# Antibody Fv swaps against a Bacillaceae sulfurtransferase

The target was a sulfurtransferase from Bacillaceae: MVFYILIAAIITFYSYQRYAPVLGVYKVNDYSVFEKEFILDLRDYQTTAKEPINNSINIPYAYLKRFYKEIPTNKLMIIATDSVEKNLAIRFLIKKKFKVTGYLIKVNLKN

The starting Fv, with heavy (HC) and light (LC) chains each numbered sequentially: VH: QVQLVQSGAEVKKPGASVKVSCETSGYDLFLYAVSWVRQAPGHGLEWMGWIFPILGKTNYAQKLQGRVTMTTDTSTSTAYMELRSLRSDDTAVYYCARGLVSTFSPGYWGQGTLVTVSS VL: DIQMTQSPSSVSASVGDRVTITCRASQGYRYKLAWFQHKPGKAPKLLIYAGSFRFSGVPSRFSGSGSGTDFTLTISSLQPEDFATYYCQQAIFDGGTFGQGTRLEIK

Predicted starting complex, target first:
């Protein structure tokens, strides 16, 4: 009984972190709306090399946990590759005391 | 502590090649771009190019296309820059530098390597 | 290619002076703009990255600002160790062009 409750709690926590939207952080359609915001691009380097968003800083999501201290300000919007990455990234950044004002989804380029 | 230590000064004749090494420590060479920058006497800083090991990609200044090759050996934590078909105006101090992850701005620099090209 | 033009080419100033150096880019990417200090016989030092943020260990008298294509480095109260040549750079994936430099000299 205790074993199954612990498994169910782990599955629920994992699903929430990945799939539940973060309240108060809204999708934007175009990064130009946030022209005065710091933009954090979470796409991989291969993608941003070919399709750069030059008015942004780039830390691929895989490296965010290691290198977030390079982000020079606490207030930013993000560019993420999908909703799962977006949810995980926003939760990480909020835990590290960043204010995430919005997000944009742009997929990585196909290899 | 991040450290970049370059190979010693070299004297070369026109038409020769030079390969400058940049031994890195205190970080994972694979994860960061390495830029190469030179300064000729009486001139400003000139960007030569960079190598980004995780991408397996290089990007060279147009002026140097066809003459420069940048490589890394992650097993020895060493970056290399080779400049071929040397000319007297290639006389300069050559620097390697590690970029920031977020902006590529070169934050940590080697001590420089003087390459003199004279007949 | 992005072209970077600094002004002035040189500045004569005294200790305690406020100095402003400008950098104009043919195409401006604020978050890719950096400022460097370079002294003869030493490696360049990164002062400012992402347009306005001081790199680790840089004194607070150094500040960067700007937007669009026009950027400035300001030294609020010049110290003896600040006499050097200063460079701006935009470091994007396709290139890392430096400005031609501004030499800051003792008056």
């Amino acid at each position: 009984m205790v074993f199954y409750i612990l498994i169910a709690a782990i599955i629920t926590f994992y699903s929430y972190q990945r799939y539940a939207p973060v309240l108060g952080v809204y999708k934007v359609n175009d990064y130009s709306v946030f022209e005065k915001e710091f933009i954090l691009d979470l796409r991989d380097y291969q993608t941003t090399a070919k399709e750069p968003i030059n008015n942004s800083i780039n830390i691929p999501y895989a490296y965010l946990k290691r290198f977030y201290k390079e982000i020079p300000t606490n207030k930013l919007m993000i560019i993420a590759t999908d909703s799962v990455e977006k949810n995980l990234a926003i939760r990480f950044l909020i835990k590290k005391k960043f204010k995430v004002t919005g997000y944009l989804i742009k997929v990585n380029l196909k290899n | 502590q991040v450290q970049l230590v370059q190979s010693g000064a070299e004297v070369k004749k026109p038409g020769a090649s030079v390969k400058v090494s940049c031994e890195t420590s205190g970080y994972d060479l694979f994860l960061y771009a390495v830029s190469w920058v030179r300064q000729a006497p009486g001139h400003g800083l000139e960007w030569m190019g960079w190598i980004f090991p995780i991408l397996g990609k290089t990007n060279y200044a147009q002026k140097l296309q066809g003459r420069v090759t940048m490589t890394t050996d992650t097993s020895t934590s060493t970056a290399y820059m080779e400049l071929r078909s040397l000319r007297s105006d290639d006389t300069a101090v050559y620097y390697c530098a590690r970029g920031l992850v977020s902006t590529f701005s070169p934050g940590y620099w080697g001590q420089g390597t003087l390459v003199t090209v004279s007949s | 290619d992005i072209q970077m033009t600094q002004s002035p080419s040189s500045v004569s100033a005294s200790v305690g002076d406020r100095v402003t150096i400008t950098c104009r880019a043919s195409q401006g990417y604020r978050y890719k703009l950096a400022w460097f200090q370079h002294k003869p016989g030493k490696a360049p030092k990164l002062l400012i990255y992402a347009g306005s943020f001081r790199f680790s260990g840089v004194p607070s008298r150094f500040s960067g600002s700007g937007s669009g294509t026009d950027f400035t480095l300001t030294i609020s109260s010049l110290q003896p160790e600040d006499f050097a040549t200063y460079y701006c750079q935009q470091a994007i994936f396709d290139g890392g062009t430096f400005g031609q430099g501004t030499r800051l000299e003792i008056k």

All structures and binding outcomes described here were computed, not measured.

## HC Leu100→Val + LC Tyr31→Asp + LC Phe53→Met

In the starting template, LC Tyr31 in CDR-L1 lay against target Phe38, Asn55 and Ser56, and LC Phe53 in CDR-L2 against Phe38, Pro72 and Thr73 (residues without HC or LC are the target's). HC Leu100 in CDR-H3 grazed Glu70.

The swaps were predicted to impair binding. The mutant could not be placed reliably, though removing both rings around Phe38 was a plausible cause.

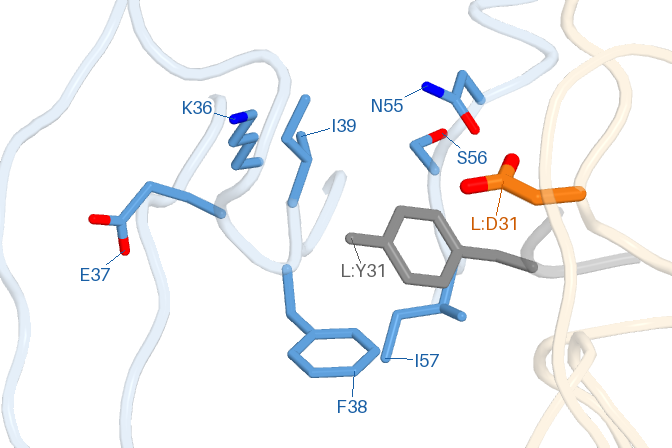
LC Tyr31→Asp overlaid on the template's pose near Phe38, Asn55 and Ser56, with the old side chain gray, the new one orange and target residues blue. These views use one predicted model apiece and draw its polar contacts as dashes; a bond that most other predictions lack is treated as absent in the text.

## LC Tyr29→Phe + LC Tyr31→Asp + LC Phe53→Asp

LC Tyr29 in CDR-L1 rested on Asn54 and hydrogen-bonded to it, while the other two rings flanked Phe38.

This combination was predicted to impair binding severely, and no trustworthy pose emerged. Two carboxylates would probably be poor company for the nonpolar Phe38.

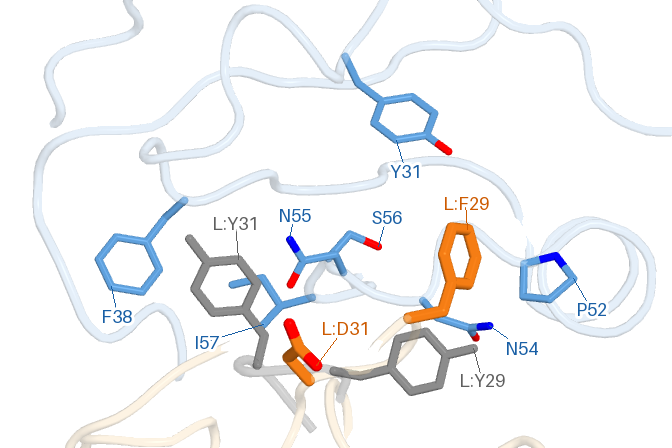
LC Tyr31→Asp + LC Tyr29→Phe overlaid on the template's pose near Phe38 and Asn54.

## LC Arg30→Ile + LC Tyr49→Asn + LC Phe53→Met

The framework residue LC Tyr49 hydrogen-bonded to the Glu70 backbone and shared Pro72 with LC Phe53. LC Arg30 only brushed Asn55.

The prediction was impaired binding, with the pose uncertain. Aromatic rings stack well on proline, so stripping both from Pro72 may have contributed.

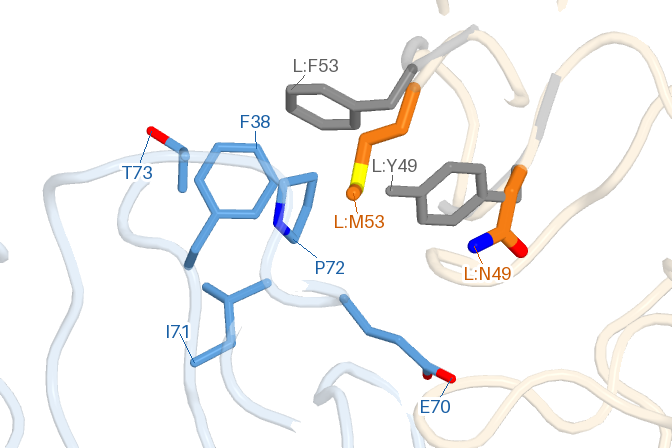
LC Phe53→Met + LC Tyr49→Asn overlaid on the template's pose near Glu70 and Pro72.

## HC Arg98→Thr + HC Leu100→Ile

Both CDR-H3 residues made only glancing contact with Glu70.

Replacing them was predicted to impair binding greatly, leaving no dependable pose. Such light contacts did not explain the result, although the arginine might have offered a favorable charge or supported the loop.

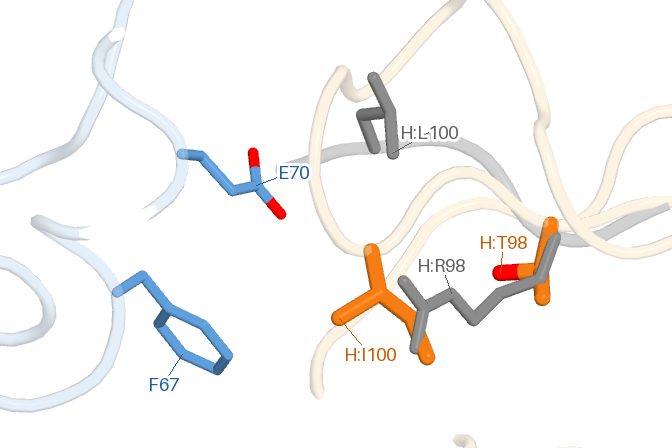
HC Leu100→Ile + HC Arg98→Thr overlaid on the template's pose near Phe67 and Glu70.

## LC Tyr29→Val + LC Lys32→Gln

In CDR-L1, LC Tyr29 hydrogen-bonded to Asn54 and LC Lys32 to the Ser56 backbone.

Predicted binding hardly changed, and the template stayed. Both bonds disappeared and HC Leu31 left Tyr63, while LC Phe93 picked up Tyr45. The bonds were perhaps worth little, as is common where water can substitute.

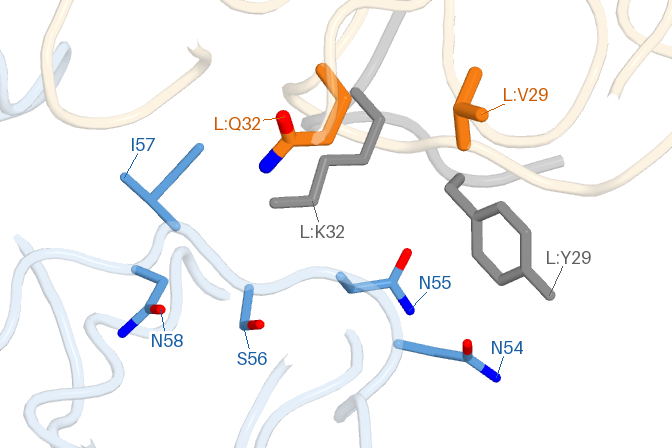
LC Lys32→Gln + LC Tyr29→Val beside Asn54 and Ser56.

## LC Arg30→Ser + LC Phe55→Trp

LC Arg30 skimmed Asn55, and LC Phe55 in CDR-L2 had no consistent partner on the target.

The pair was predicted to improve binding and became the template. LC Ser30 hydrogen-bonded to Asn54, whereas LC Trp55 still made no lasting contact. The pose shifted, bringing HC Leu100 and HC Ser102 against Glu70 and HC Leu55 onto Tyr63, at the expense of some other packing. A small polar residue may suit the Asn54 loop better than a long arginine, but neither swap was tested alone.

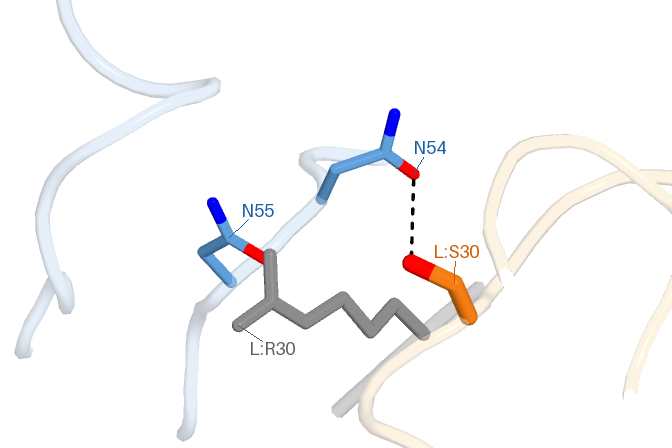
LC Arg30→Ser beside Asn54 and Asn55, with the old binder overlaid on the new pose.

## HC Leu31→Trp + HC Val101→Tyr

HC Leu31 in CDR-H1 leaned on the helical Arg66 and Phe67. HC Val101 in CDR-H3 also touched Phe67, and its backbone hydrogen-bonded to Tyr45 and Glu70.

The larger residues were predicted to impair binding. Both reached Tyr63, and HC Tyr101 added Ile59 and Pro60, but HC Leu55 lost Tyr63 and HC Ser102 lost its packing against Glu70. The added bulk may have unseated its neighbors.

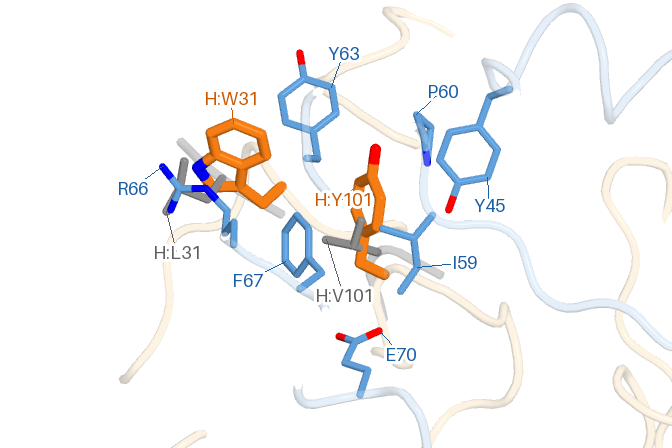
HC Val101→Tyr + HC Leu31→Trp among Tyr45, Tyr63, Arg66 and Phe67.

## HC Thr103→Val + LC Tyr29→Trp + LC Asp94→Leu

HC Thr103 grazed Ile57, LC Tyr29 now sat on Pro52, and LC Asp94 in CDR-L3 met Ala49.

These swaps were predicted to impair binding sharply. Each new residue kept the same partner, and only the packing of HC Ser102 against Glu70 was lost, so the contacts left the size of the drop unexplained.

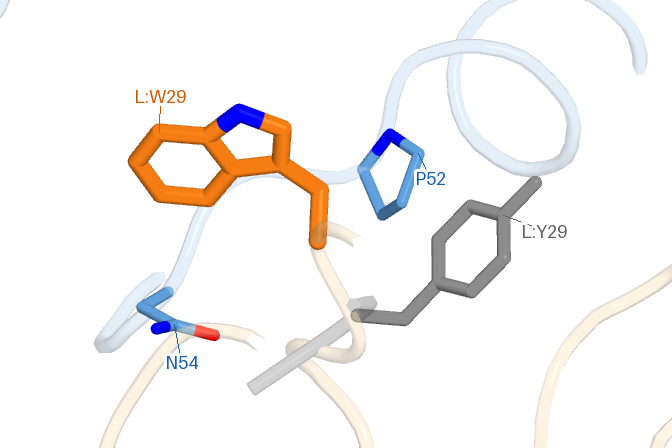
LC Tyr29→Trp near Pro52 and Asn54, with the old binder overlaid on the new pose.

## HC Tyr32→Gln + HC Leu55→Tyr + HC Val101→Thr

HC Tyr32 lightly touched Phe67 and Glu70, HC Leu55 in CDR-H2 spanned Tyr45 and Tyr63, and HC Val101 lay on Phe67.

Impaired binding was predicted. HC Thr101 kept the backbone bonds and added Tyr63, but HC Tyr55 traded Tyr63 for Gln46, and HC Gln32 made only faint contact. HC Leu31 came away from Arg66 and Phe67, suggesting a looser hold on that helical surface.

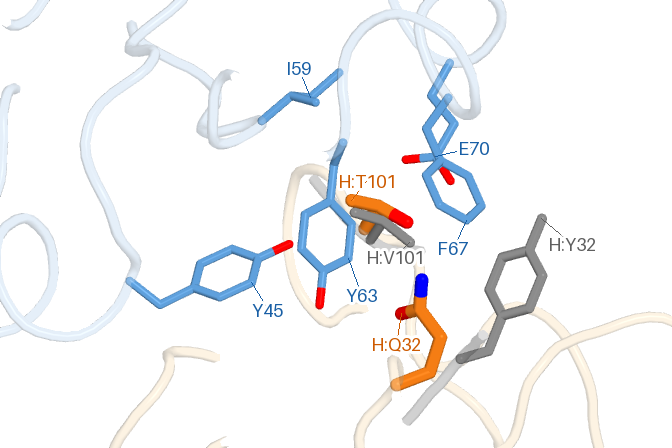
HC Val101→Thr + HC Tyr32→Gln near Tyr63, Phe67 and Glu70.

## HC Ser102→Val + LC Tyr29→Pro

HC Ser102 nestled against Ile57 and Ile59, paired backbone to backbone with Asn58, and hydrogen-bonded to Glu70 through both main chain and side chain. LC Tyr29 covered Pro52.

The swaps were predicted to impair binding. In a shifted pose, HC Val102 made none of those hydrogen bonds and LC Pro29 had no stable contact. Valine lacks the hydroxyl, and its branching probably hindered close approach to the strand, though the proline may also have mattered.

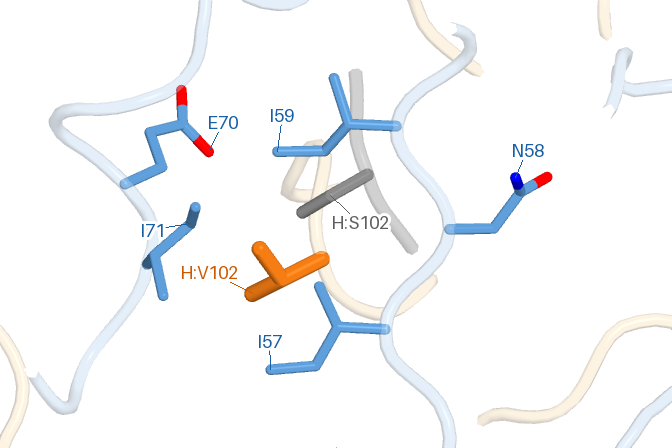
HC Ser102→Val beside Ile57, Asn58, Ile59 and Glu70.

## HC Tyr32→Ile + LC Ile92→Leu

HC Tyr32 sat at the fringe of Phe67 and Glu70, and LC Ile92 in CDR-L3 just reached Ala49.

Binding was predicted to stay about level, so the template was retained. HC Ile32 settled on Phe67 and HC Arg98 formed a salt bridge with Glu70, while HC Leu55 lost Tyr63 and LC Leu92 had no regular partner. Gains and losses may have cancelled.

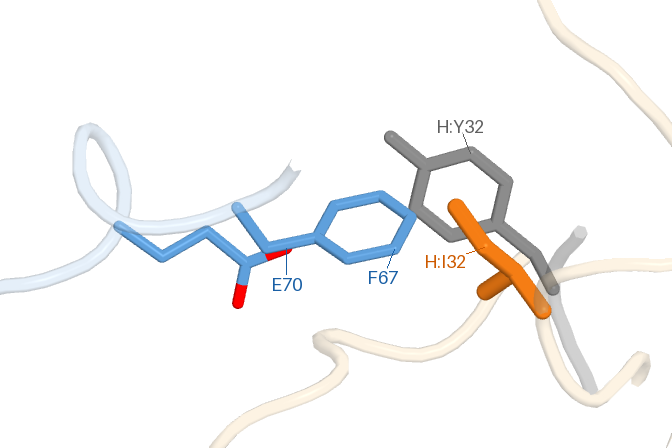
HC Tyr32→Ile beside Phe67 and Glu70.

## HC Val101→Leu + LC Tyr29→Asn + LC Tyr31→Phe

HC Val101 touched Phe67 and bonded through its backbone to Tyr45 and Glu70. LC Tyr29 lay on Pro52, and LC Tyr31 now only brushed Asn54 and Ser56.

Together the swaps were predicted to impair binding heavily. HC Leu101 gained Ile59 but lost the Glu70 bond, LC Asn29 left Pro52, and LC Phe31 merely grazed Asn54. HC Ser102 also packed less closely on Glu70, so a disturbed CDR-H3 was one possible cause.

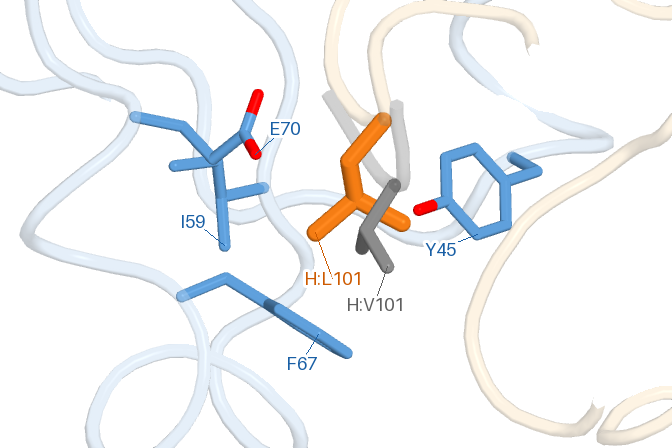
HC Val101→Leu among Tyr45, Ile59, Phe67 and Glu70.

## HC Leu31→Asp + HC Leu55→Glu + LC Phe93→Tyr

HC Leu31 contacted Arg66 and Phe67, HC Leu55 lay across Tyr45 and Tyr63, and LC Phe93 in CDR-L3 met Tyr45 and Gln46.

This set was predicted to improve binding and was carried forward as the template. HC Asp31 formed a salt bridge with Arg66 and HC Glu55 a hydrogen bond with Tyr63, while they still touched Phe67 and Tyr45, respectively. LC Tyr93 kept the old ring's partners, and HC Val101 gained Tyr63. The acids likely satisfied polar groups that leucine could only lean on, although individual contributions were not separated.

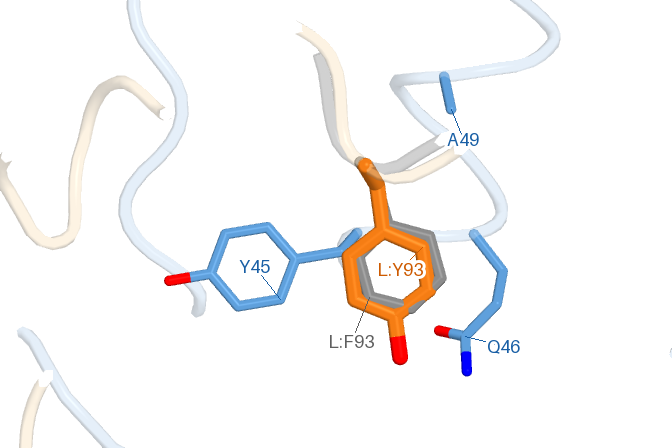
LC Phe93→Tyr beside Tyr45, Gln46 and Ala49.

## HC Glu55→Gln + HC Phe104→Ile

HC Glu55 hydrogen-bonded to Tyr63 and shared Tyr45 with HC Phe104 of CDR-H3.

A large impairment of binding was predicted. HC Gln55 touched Tyr45 and Ala49 but made no bond to Tyr63, and HC Ile104 fell out of contact. Either the weaker hydrogen-bond acceptor or the missing ring could have been responsible.

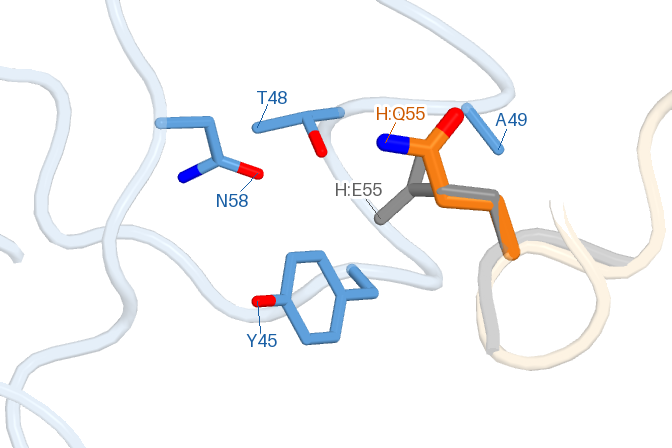
HC Glu55→Gln near Tyr45 and Ala49, with the old binder overlaid on the new pose.

## HC Tyr32→Gln + LC Tyr29→Ile + LC Gly51→Ala

HC Tyr32 now rested on Phe67 and LC Tyr29 on Pro52, while LC Gly51 in CDR-L2 had no persistent target contact.

The changes were predicted to impair binding substantially. HC Gln32 still met Phe67, and LC Ile29 lost Pro52. That seemed too little to explain the drop; replacing the glycine might have strained its loop.

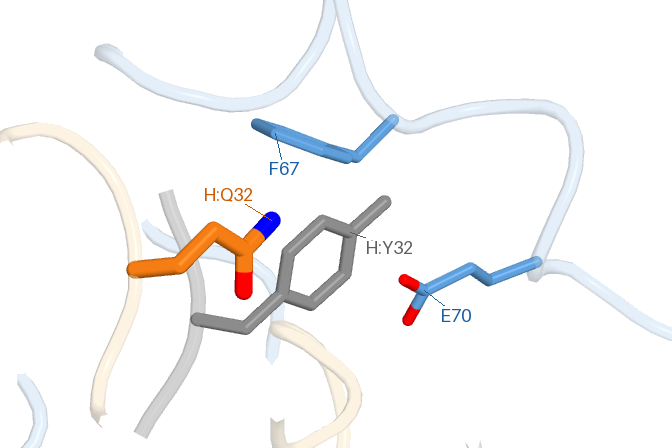
HC Tyr32→Gln beside Phe67 and Glu70.

## HC Glu55→Tyr + HC Phe104→Tyr

Both template residues pressed against Tyr45, with HC Glu55 also bonded to Tyr63.

Installing the tyrosines was predicted to impair binding severely. HC Tyr55 touched both target rings without the hydrogen bond, and HC Tyr104 scarcely reached Tyr45. As in the earlier mutant at these positions, the likely costs were the Tyr63 bond and close ring packing.

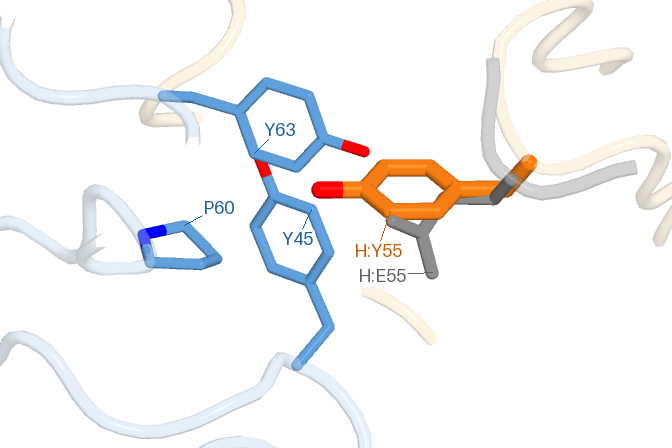
HC Glu55→Tyr among Tyr45, Pro60 and Tyr63.

## HC Leu100→Ala + LC Asp94→Asn

HC Leu100 lay against Glu70, and LC Asp94 by now only skimmed Ala49.

Predicted binding was essentially unchanged, and neither swap was kept. HC Ala100 retained a trace of the Glu70 contact, and LC Asn94 sat much as the aspartate had. Apparently neither the leucine's bulk nor the acid's charge was essential.

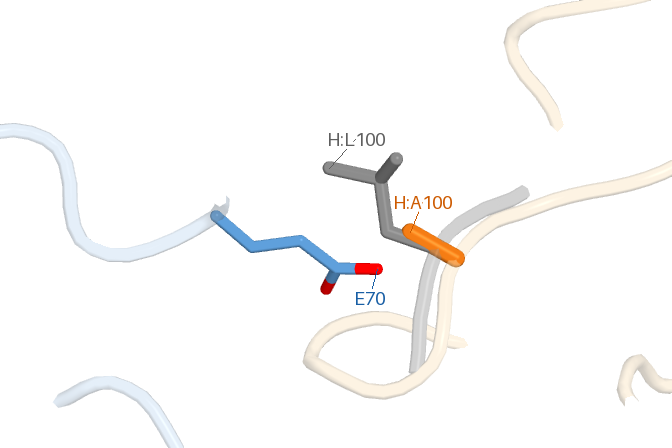
HC Leu100→Ala beside Glu70.

## HC Ile54→Leu + LC Tyr31→Arg

HC Ile54 in CDR-H2 touched Tyr63, and in this template LC Tyr31 lay along Ile53 and Asn54.

The swaps were predicted to improve binding, making this mutant the template. HC Leu54 stayed on Tyr63, while LC Arg31 stretched across Phe38, Asn55 and Ser56 and hydrogen-bonded to Asn55. LC Ser30 added a backbone bond to Asn54, and HC Glu55 closed against Tyr63. Arginine's long stem and polar tip plausibly suited this mixed surface, though the leucine may have helped too.

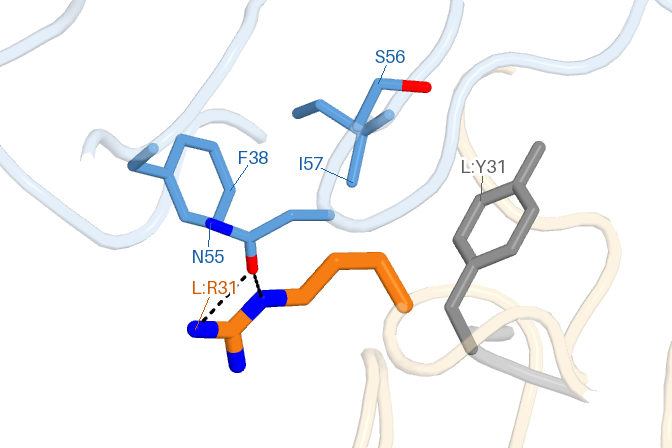
LC Tyr31→Arg near Phe38, Asn55 and Ser56, with the old binder overlaid on the new pose.

## What the predictions favor

The best design carried HC Leu31→Asp + HC Ile54→Leu + HC Leu55→Glu + LC Arg30→Ser + LC Tyr31→Arg + LC Phe55→Trp + LC Phe93→Tyr. These swaps were predicted to improve binding greatly over the start, with a confidently modelled interface.

Its sequence was: VH: QVQLVQSGAEVKKPGASVKVSCETSGYDLFDYAVSWVRQAPGHGLEWMGWIFPLEGKTNYAQKLQGRVTMTTDTSTSTAYMELRSLRSDDTAVYYCARGLVSTFSPGYWGQGTLVTVSS VL: DIQMTQSPSSVSASVGDRVTITCRASQGYSRKLAWFQHKPGKAPKLLIYAGSFRWSGVPSRFSGSGSGTDFTLTISSLQPEDFATYYCQQAIYDGGTFGQGTRLEIK

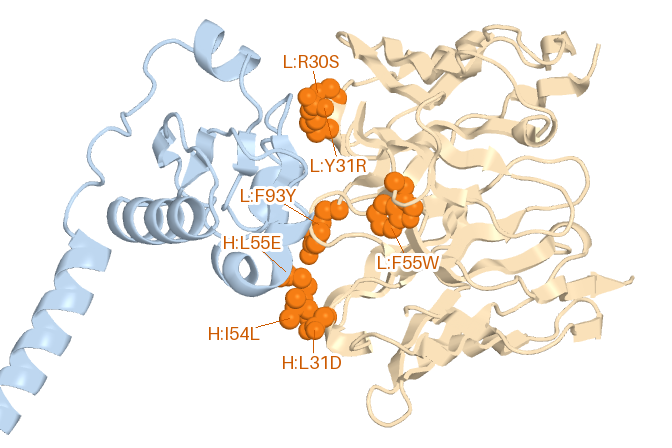
The final complex, with the target pale blue, the binder pale orange and side chains that differ from the start as orange spheres.

At the center, the predictions favored compact CDR-H3 residues: HC Val101 on Phe67, and HC Ser102 bonded to Asn58 and Glu70. Around them they favored acids at HC 31 and HC 55 for Arg66 and Tyr63, an aliphatic residue at HC 54, and rings against Tyr45 from HC Phe52, HC Phe104 and LC Tyr93, which ended up also hydrogen-bonding to Gln46. The Asn54–Asn55 loop was best matched by a small polar LC Ser30 and a long, basic LC Arg31, with aromatic LC Phe53 covering Phe38 and Pro72.

Because swaps came in groups, the warnings apply to combinations. The predictions disfavored mutants that enlarged HC Val101 or made it polar, removed the HC Ser102 hydroxyl, put glutamine at HC 32, replaced HC Glu55 and HC Phe104 together, or gave up the LC Phe53 ring while placing acids beside Phe38.